Interviewer: Let's begin with the two sequences. The target is a bacterial envelope stress response protein of the Asp23/Gls24 family, possibly only one domain of it: MESRLENPLGQVSISANAIANIVTNATLRCPGVAGMSTKSFTEEIANLLKVESPSRGVEINISEDKVNVNVFVLVSYGTNIPELADLIASNIKSDLEKYTGLIVASVNVNVVGIS
The starting binder is a 68-residue minibinder: SLRERLRELAERLPDGRLRVDEERGRITLEIGEGTRLRLADPDDPALSERAERQFAEAAERMLERAEQ

This is the structural model for those sequences.
Amino acid sequence: MESRLENPLGQVSISANAIANIVTNATLRCPGVAGMSTKSFTEEIANLLKVESPSRGVEINISEDKVNVNVFVLVSYGTNIPELADLIASNIKSDLEKYTGLIVASVNVNVVGIS
Amino acid sequence: SLRERLRELAERLPDGRLRVDEERGRITLEIGEGTRLRLADPDDPALSERAERQFAEAAERMLERAEQ
């Protein structure tokens, strides 16, 4: 890819992608998470782009050096969903601070299905 | 219905901790400062019923703690 015409927008995408990867890994490690959704409202956008990244079910917003995280998850049958959501938020906050130093202002855990 | 039970709980909990959005039917429960649990598609009855039951149970526990 060149490189090719990489530019400041490419750098910003890489940085956001790194944050999304950290969030994805923190979420998938939590017991009770069956997967991250491909059926979120963003599935329509993923189909247009024909890429895999939107299928992770992560949305990141950075404002004033604070990070707001939305994750879209499928949860396993029998899971205590509020307890799982608390664990997901804790792991995301811990991992983002550890690897990036960014402050996590909010974590929204969106349950899109039970497996 | 569990949705009616959730609306009752929302009236009893402090403002903003449990919200039932009539426009999209989303249900949001604030678990702790900055952490929110949402049911993203409450119109799927097979999925919503289980999630809504657990949201209601969590909200009831929050209400019991607030009353002590």
């Amino acid at each position: 890819m060149e490189s090719r015409l990489e530019n400041p927008l490419g750098q910003v995408s890489i940085s956001a992608n790194a944050i999304a990867n950290i969030v994805t890994n923190a979420t998938l490690r939590c017991p009770g998470v069956a997967g991250m959704s491909t059926k979120s409202f963003t599935e329509e956008i993923a189909n247009l782009l024909k890429v895999e990244s939107p299928s992770r079910g992560v949305e990141i917003n950075i404002s004033e050096d604070k990070v707001n995280v939305n994750v879209f998850v499928l949860v396993s049958y029998g899971t205590n969903i509020p307890e799982l959501a608390d664990l997901i938020a804790s792991n995301i906050k811990s991992d983002l601070e550890k690897y990036t130093g960014l402050i996590v202002a909010s974590v929204n855990v969106n349950v899109v299905g039970i497996s | 219905s569990l949705r009616e039970r959730l609306r009752e709980l929302a009236e009893r909990l402090p403002d903003g901790r449990l919200r039932v959005d009539e426009e999209r039917g989303r249900i949001t429960l604030e678990i702790g400062e900055g952490t929110r649990l949402r049911l993203a598609d409450p119109d799927d009855p097979a999925l919503s019923e289980r999630a809504e039951r657990q949201f209601a149970e969590a909200a009831e526990r929050m209400l019991e703690r607030a009353e002590q």
Where on the target does the binder sit?

Designer: It sits on a helix and a strand. The target's helix offers Ile81, Pro82, Ala85, Asp86, Ala89 and Lys93, and its strand offers Ser106 through Val111. Loop residues around Tyr77 and Ile114 complete the site. The binder's third strand, residues 35 to 40, pairs with the target strand through backbone hydrogen bonds, while its second helix covers the loops.

Interviewer: And how do you know what an edit does?

Designer: Only by computation. A model predicts each complex, and its confidence in the interface stands in for the effect of the edit; nothing here is measured. Each candidate is compared with the incumbent, the best design so far.

Interviewer: The first candidate has lysine in place of Leu37, tyrosine in place of Ala40 and valine in place of Arg50. Do these edits strengthen binding?

Designer: No, predicted binding gets much weaker, and the starting design remains the incumbent. There, the binder's Leu37 rests against target Ile81, Pro82, Ala85 and Val109, Ala40 bonds to Val111 backbone to backbone, and Arg50 lies on Tyr77. The candidate has no reliable predicted placement, so its new contacts can't be read. Lysine's charge probably suits that greasy patch poorly, but the three edits can't be separated.

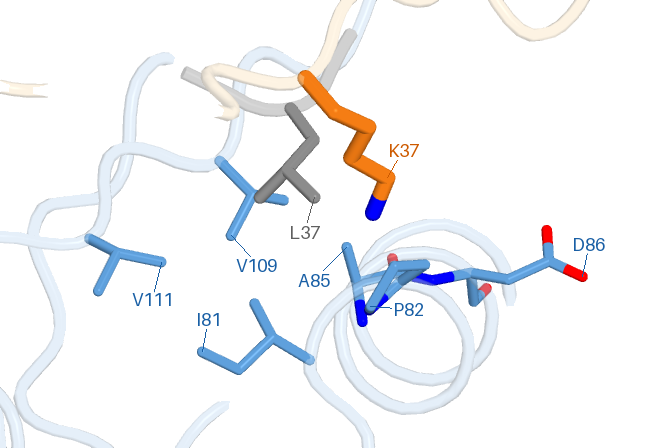
Lysine in place of Leu37, laid onto the earlier design's pose, with the old side chain gray, the new one orange and target residues including Ile81, Pro82, Ala85 and Val109 blue. Throughout, dashed lines are the polar contacts of just the one model drawn; the text counts only contacts that most of the models share.

Interviewer: Next, asparagine in place of Ile31 and isoleucine in place of Asp41. Do they tend to improve or spoil binding?

Designer: They tend to spoil it, by the prediction, and the incumbent stays. Ile31, on the binder's second strand, lies against target Pro82, Ala85 and Asp86; Asp41, in a loop, only grazes Val111. The model can't settle on a pose for the candidate. Asparagine is polar where isoleucine was greasy, which may be part of the cost.

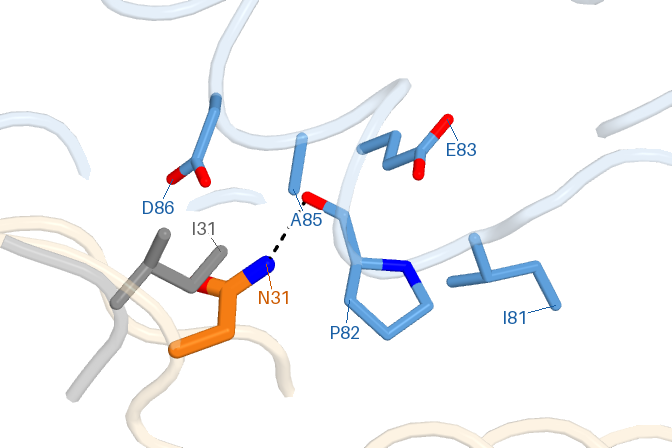
Asparagine in place of Ile31, near target Pro82, Ala85 and Asp86.

Interviewer: Now alanine in place of Gly34, histidine in place of Arg38 and lysine in place of Leu47. Is binding preserved?

Designer: No, it's sharply reduced in the model, so nothing carries forward. Gly34 makes a backbone hydrogen bond with target Val107. Arg38 lies along Asn108 and Asn110, and its backbone pairs with Val109 and Val111. Leu47, on the second helix, touches Gly113. With the new pose uncertain, the contacts can't say which edit does the damage.

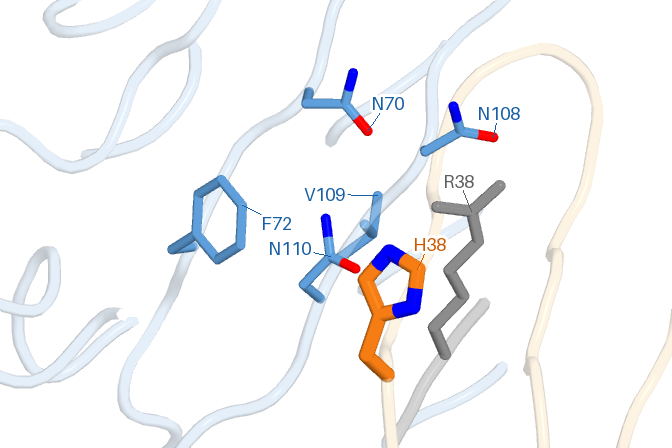
Histidine in place of Arg38, laid onto the earlier design's pose, near target Asn108, Val109 and Asn110.

Interviewer: Serine in place of Thr35, with phenylalanine in place of Arg38. Does this candidate retain less affinity than the incumbent?

Designer: Yes, it is predicted to retain far less, and the incumbent is unchanged. Thr35 sits against target Ala89 and hydrogen-bonds to Lys93, while Arg38 covers Asn108 and Asn110. The candidate's interface isn't confidently modelled. Serine is smaller than threonine and may fill the space by Ala89 less well, though phenylalanine could equally be at fault.

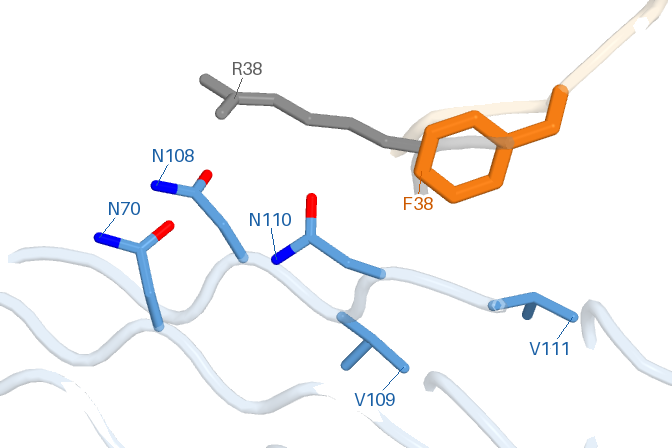
Phenylalanine in place of Arg38, laid onto the earlier design's pose, near target Asn108, Val109 and Asn110.

Interviewer: What about tyrosine in place of Leu37, glutamine in place of Arg38 and threonine in place of Gln54? Is binding stronger?

Designer: No, it is expected to be much weaker, and the edits are dropped. Besides the Leu37 and Arg38 contacts already described, this candidate changes Gln54, whose side chain hydrogen-bonds to the backbone of target Thr79 and Ile81. No dependable pose emerges. Tyrosine brings a polar hydroxyl to Leu37's greasy patch, which may hurt.

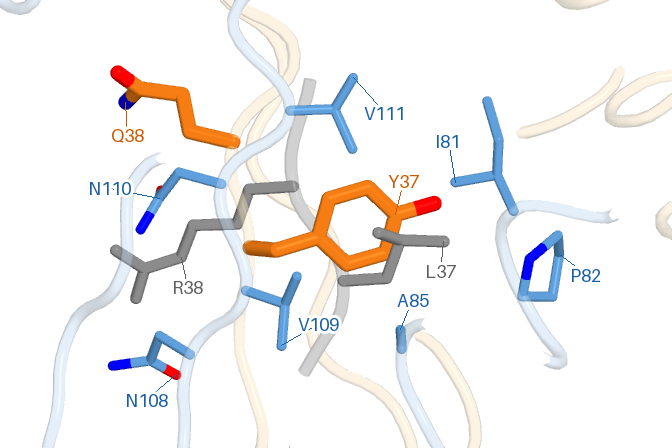
Tyrosine in place of Leu37 and glutamine in place of Arg38, laid onto the earlier design's pose, near target Ile81, Pro82, Asn108 and Asn110.

Interviewer: Then asparagine in place of Gly34, glutamate in place of Ala51 and valine in place of Arg61. Improve or spoil?

Designer: Spoil, and by a wide margin in the prediction; the incumbent holds. Gly34 has its backbone bond to target Val107. The two helix residues contribute little: Ala51 brushes Ile81 and Ile114, and Arg61 brushes Asn80. The candidate's contacts are unresolved. Glutamate's charge beside two isoleucines is one plausible problem.

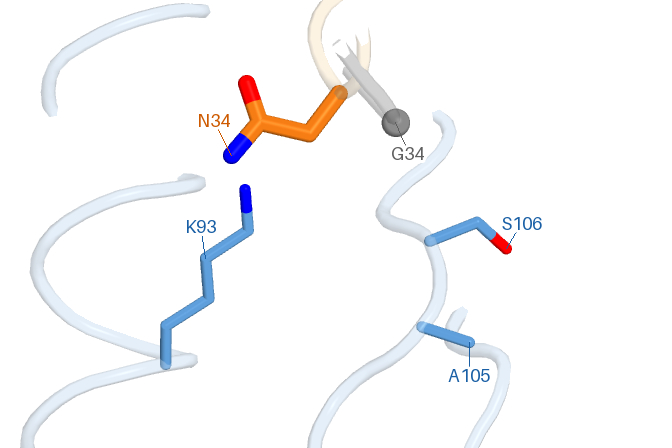
Asparagine in place of Gly34, laid onto the earlier design's pose, near target Lys93, Ala105 and Ser106.

Interviewer: Valine in place of Ile31, and isoleucine in place of Glu33. Is binding preserved in this candidate?

Designer: No, the model has it greatly reduced, and the incumbent stands. Ile31 lies on target Pro82, Ala85 and Asp86, and Glu33, in a loop, lightly touches Lys93. Again the binder isn't placed with confidence. Valine is greasy but smaller than isoleucine, so it may cover the helix less fully. That alone hardly explains so large a drop.

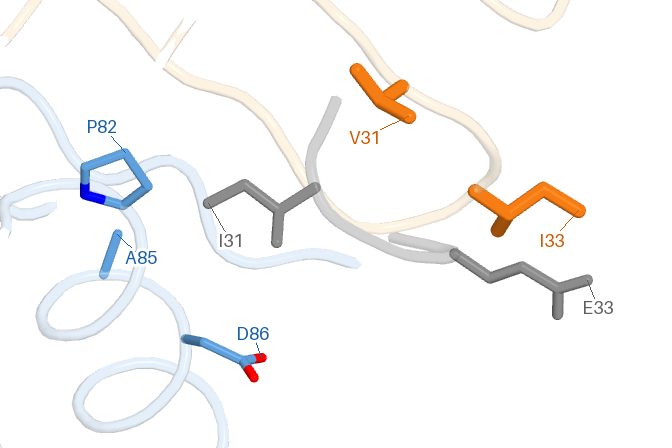
Valine in place of Ile31 and isoleucine in place of Glu33, laid onto the earlier design's pose, near target Pro82, Ala85 and Asp86.

Interviewer: Asparagine in place of both Ala40 and Arg50, plus alanine in place of Gln54. Does it hold less affinity than the incumbent?

Designer: Yes, far less by prediction, so none of the three is kept. At stake are Ala40's backbone pairing with target Val111, Arg50's contact with Tyr77 and Gln54's hydrogen bonds to the backbone of Thr79 and Ile81. The model offers no trustworthy replacement interface. Alanine's side chain can't hydrogen-bond, so losing Gln54's bonds probably contributes.

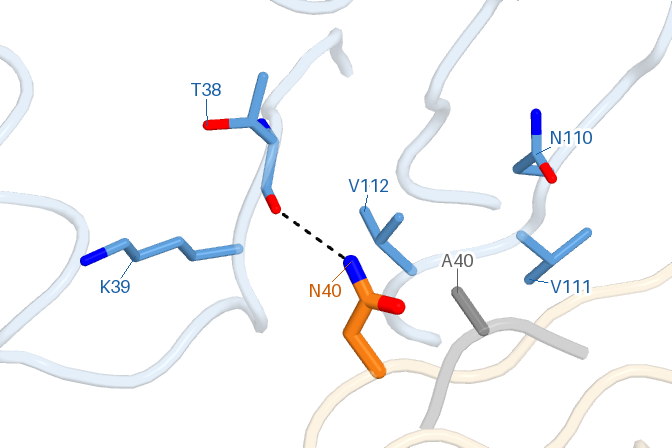
Asparagine in place of Ala40, near target Asn110, Val111 and Val112.

Interviewer: Aspartate in place of Glu33 and threonine in place of Leu37. Does that strengthen binding?

Designer: No, binding is predicted to be much weaker, and the incumbent remains. Glu33 only skims target Lys93, but Leu37 is in contact with Ile81, Pro82, Ala85 and Val109. The new arrangement is too uncertain to interpret. Threonine is smaller and more polar than leucine, a likely poor match for that patch.

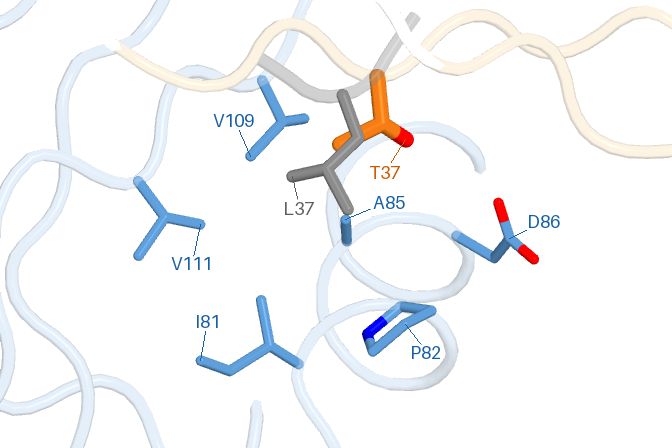
Threonine in place of Leu37, near target Ile81, Pro82, Ala85 and Val109.

Interviewer: Now two loop edits: glycine in place of Asp41 and isoleucine in place of Pro42. Improve or spoil?

Designer: They tend to improve it, and the predicted gain is large. Both carry forward in a new incumbent. Pro42 had no steady contact; Ile42 now rests on target Val112 and Ile114, a sensible greasy match. Residue 41 goes from grazing Val111 to grazing Val112. Elsewhere Leu47 gains contact with Tyr77, while Ile31 loses Pro82. The pair can't be split, so neither edit earns sole credit.

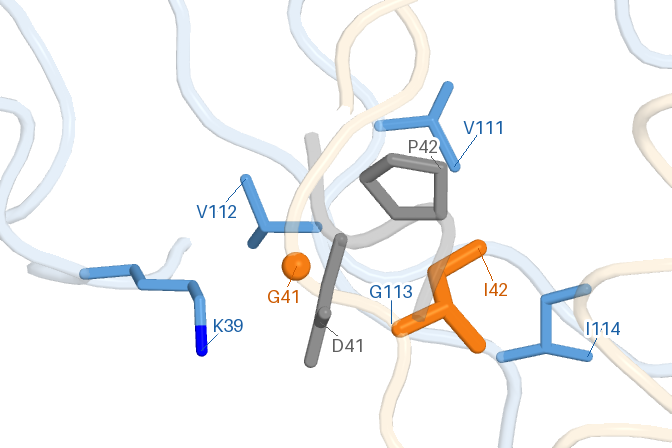
Isoleucine in place of Pro42 and glycine in place of Asp41, with the old binder laid onto the new pose, near target Val111, Val112 and Ile114.

Interviewer: From there, tyrosine in place of Gly41 and isoleucine in place of Leu47. Is binding preserved?

Designer: No, it's computed to be much reduced, and Gly41 and Leu47 stay. Tyr41 finds no steady partner on the target. Leu47 touched both Tyr77 and Ile114, whereas Ile47 keeps only Ile114; that lost contact may contribute. Arg36 gains a hydrogen bond to target Asn108, yet the candidate still falls, further than these contacts explain.

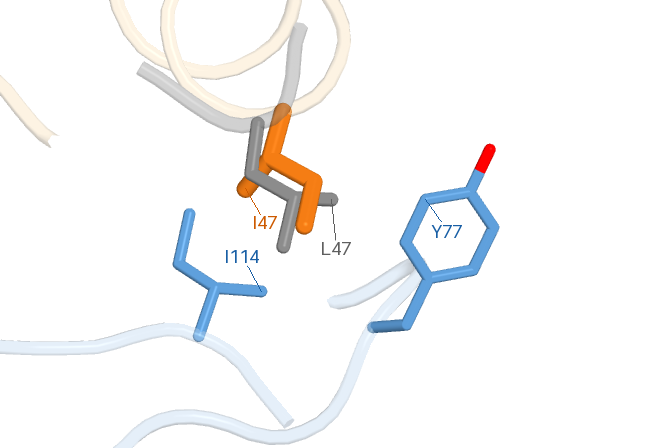
Isoleucine in place of Leu47, near target Tyr77 and Ile114.

Interviewer: Isoleucine in place of Ala40, with valine in place of Ile42. Less affinity than the incumbent?

Designer: No, about the same by prediction, so the incumbent is retained without these edits. Ile40 keeps the backbone bonds with target Val111 and adds contact with Phe72, Asn110 and Val112. Val42, being smaller, loses Ile42's firm hold on Val112 and Ile114 and merely skims the loop. Gain and loss may cancel. Arg36 and Arg38 also pick up hydrogen bonds, to Asn108 and Asn70.

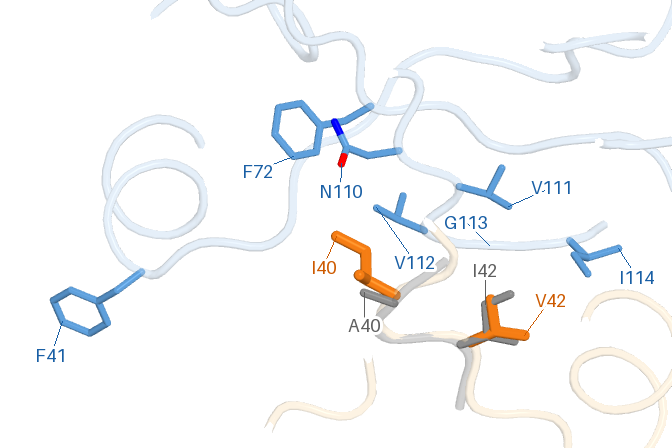
Isoleucine in place of Ala40 and valine in place of Ile42, near target Phe72, Asn110, Val112 and Ile114.

Interviewer: Glutamate in place of Gly32 and histidine in place of Ala58. Does this strengthen binding?

Designer: Yes, the model predicts stronger binding, and both edits join the incumbent. The contacts don't clearly say why. Glu32, on the second strand, lies near target Asp86, a like charge that should be unhelpful in itself. His58, on the second helix, still touches Pro82 as Ala58 did. Arg36 gains a hydrogen bond to Asn108, while Glu33's backbone loses one to Lys93.

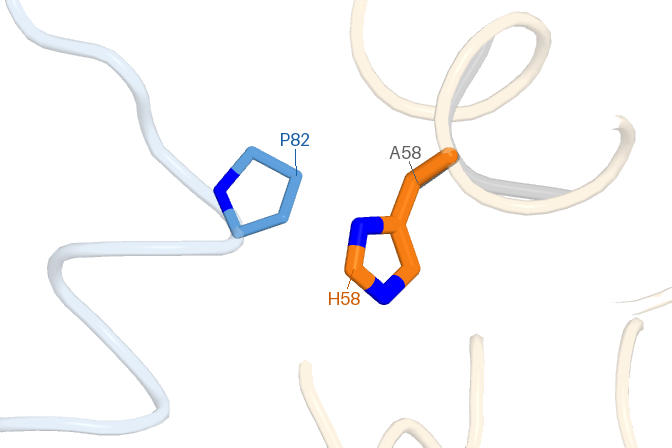
Histidine in place of Ala58, near target Pro82.

Interviewer: Glutamine in place of Glu32, tyrosine in place of Leu37 and methionine in place of Leu47. Improve or spoil?

Designer: Spoil, heavily, according to the prediction; the incumbent keeps all three residues. Removing Glu32's charge near target Asp86 doesn't rescue the candidate. Leu37 was still on Ile81, Pro82, Ala85 and Val109, and Leu47 on Tyr77 and Ile114. No clear pose replaces them. Tyrosine's polar hydroxyl again looks ill-suited to position 37, though the edits remain entangled.

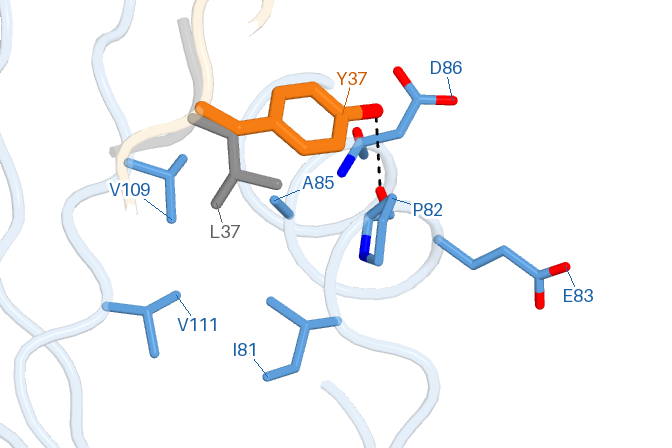
Tyrosine in place of Leu37, near target Ile81, Pro82, Ala85 and Val109.

Interviewer: Phenylalanine in place of Arg38 and lysine in place of Arg50. Is binding preserved?

Designer: No, predicted binding is much reduced, and both arginines stay. This time the pose is readable. Phe38 keeps the backbone bonds with target Val109 and Val111 and lies on Asn108 and Asn110. Lys50 only brushes Tyr77, where Arg50 had settled firmly, and Arg36 loses its bond to Asn108. Those losses may matter, but they don't account for the size of the drop.

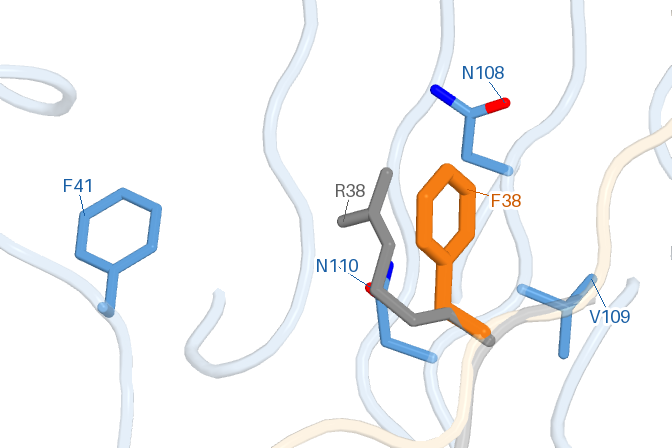
Phenylalanine in place of Arg38, near target Phe41, Asn108, Val109 and Asn110.

Interviewer: Aspartate in place of Glu32 and arginine in place of Gln54. Does it retain less affinity than the incumbent?

Designer: Yes, far less in the model, so the incumbent is untouched. Aspartate keeps the negative charge near target Asp86. Gln54 had more to lose: hydrogen bonds to the backbone of Thr79 and Ile81, and contact with Asn80 and Pro82. The candidate's own interface is unclear. Arginine is larger and charged, and may not fit where glutamine did.

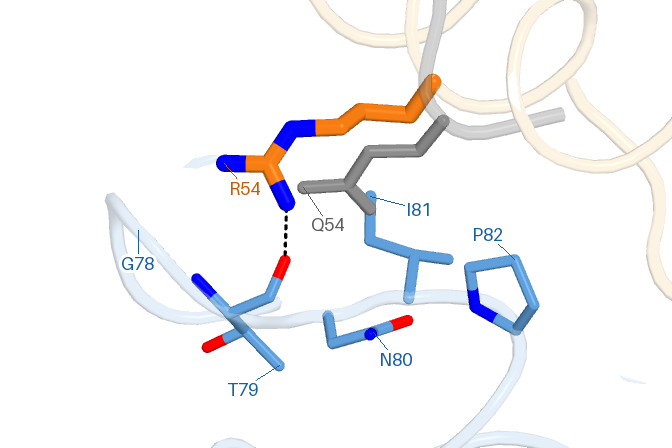
Arginine in place of Gln54, near target Thr79, Asn80, Ile81 and Pro82.

Interviewer: Leucine in place of Gly34, asparagine in place of Arg38 and isoleucine in place of Phe55. Stronger?

Designer: No, much weaker by prediction, and none is adopted. Yet much survives: Leu34 keeps the backbone bond to target Val107, and Asn38 keeps its backbone pairing and gains a hydrogen bond to Asn110. Ile55 makes only light contact, as Phe55 did. Ile31 regains Pro82, but Thr35 loses its bond to Lys93 and Leu37 its contact with Val109. The contacts don't explain so large a fall.

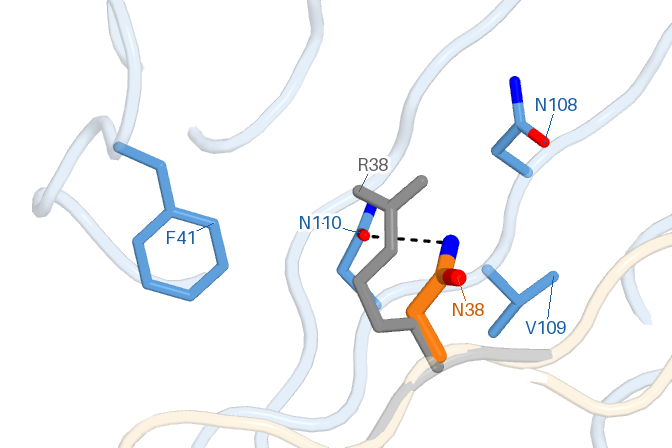
Asparagine in place of Arg38, near target Asn108, Val109 and Asn110.

Interviewer: Isoleucine in place of Ala40, alanine in place of Leu47 and tyrosine in place of Arg50. Improve or spoil?

Designer: Improve, the model says, and all three enter the incumbent. Tyr50 spreads over target Tyr77, Gly78, Ile81 and Ile114, and its side chain hydrogen-bonds to the backbone of Gly78 and Thr79. A large aromatic residue that can also hydrogen-bond plausibly suits this loop. Ala47 keeps Ile114 and gains a backbone bond to Tyr77; Ile40 adds Asn110 to Phe41. Thr35's bond to Lys93 is lost. Credit belongs to the set.

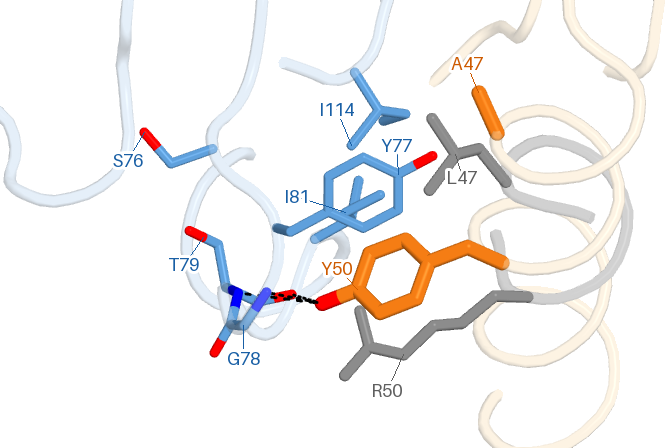
Tyrosine in place of Arg50 and alanine in place of Leu47, near target Tyr77, Gly78, Thr79 and Ile114.

Interviewer: Leucine in place of both Ala47 and Tyr50. Is binding preserved?

Designer: No, it's predicted to be reduced, and Ala47 and Tyr50 stay. Leu47 rests on target Gly113 and Ile114 but loses the backbone bond to Tyr77. Leu50 merely grazes Ile114, giving up Tyr50's broad contact and both hydrogen bonds. Leucine's side chain can't hydrogen-bond, which probably contributes.

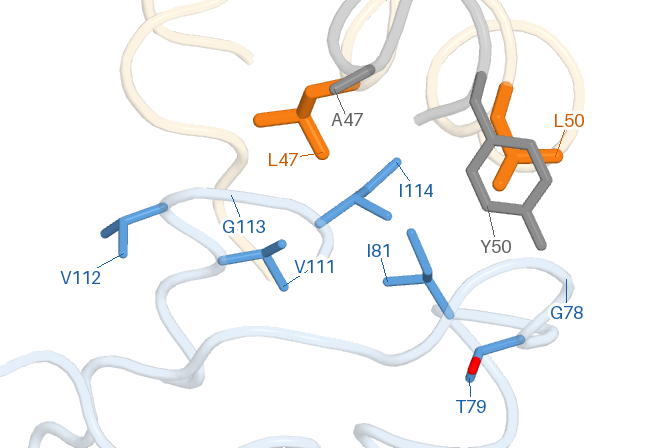
Leucine in place of Tyr50 and Ala47, near target Gly78, Thr79, Ile81 and Ile114.

Interviewer: Which design stands at the end?

Designer: The incumbent with Glu32, Ile40, Gly41, Ile42, Ala47, Tyr50 and His58, predicted to be far better than the start: SLRERLRELAERLPDGRLRVDEERGRITLEIEEGTRLRLIGIDDPAASEYAERQFAEHAERMLERAEQ

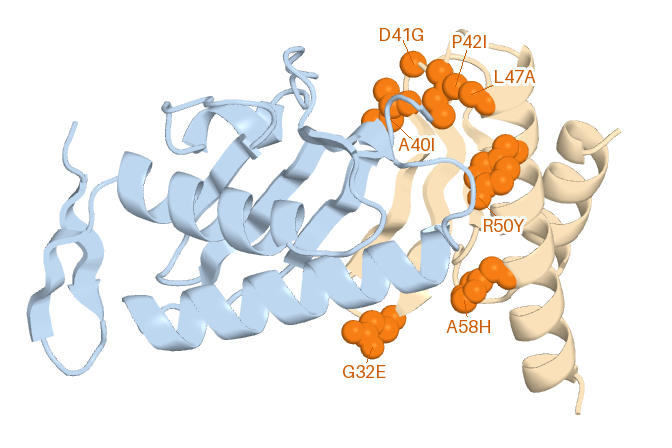
The whole final complex, with the target pale blue, the binder pale orange and the side chains that differ from the start as orange spheres.

Interviewer: So what does this target want from a binder?

Designer: The predictions favor a greasy side chain at binder positions 31 and 37, over the target's helix. Leucine at 37 outranks every candidate with lysine, tyrosine or threonine there, and isoleucine at 31 those with asparagine or valine. They favor isoleucine at 42 against the loop at Val112, and isoleucine at 40, though 40 looked neutral when valine came in at 42.

At position 50 they favor tyrosine, a broad aromatic that also hydrogen-bonds to the loop at Gly78 and Thr79, with small alanine beside it at 47. At 54 they favor glutamine, which bonds to the target's backbone; threonine, alanine and arginine all appear in losing candidates. Gly34 and Arg38 are also best left alone, although some replacements keep their backbone bonds, so the reason is unclear.

What to avoid is charge or extra polarity against Ile81, Pro82, Ala85 and Val109, and giving up the hydrogen bonds at 50 and 54. Glu32 is a caution against tidy rules: it sits near a like charge, yet belongs to an improved design. And since every candidate combines edits, these are leanings about positions, not proof for any single residue.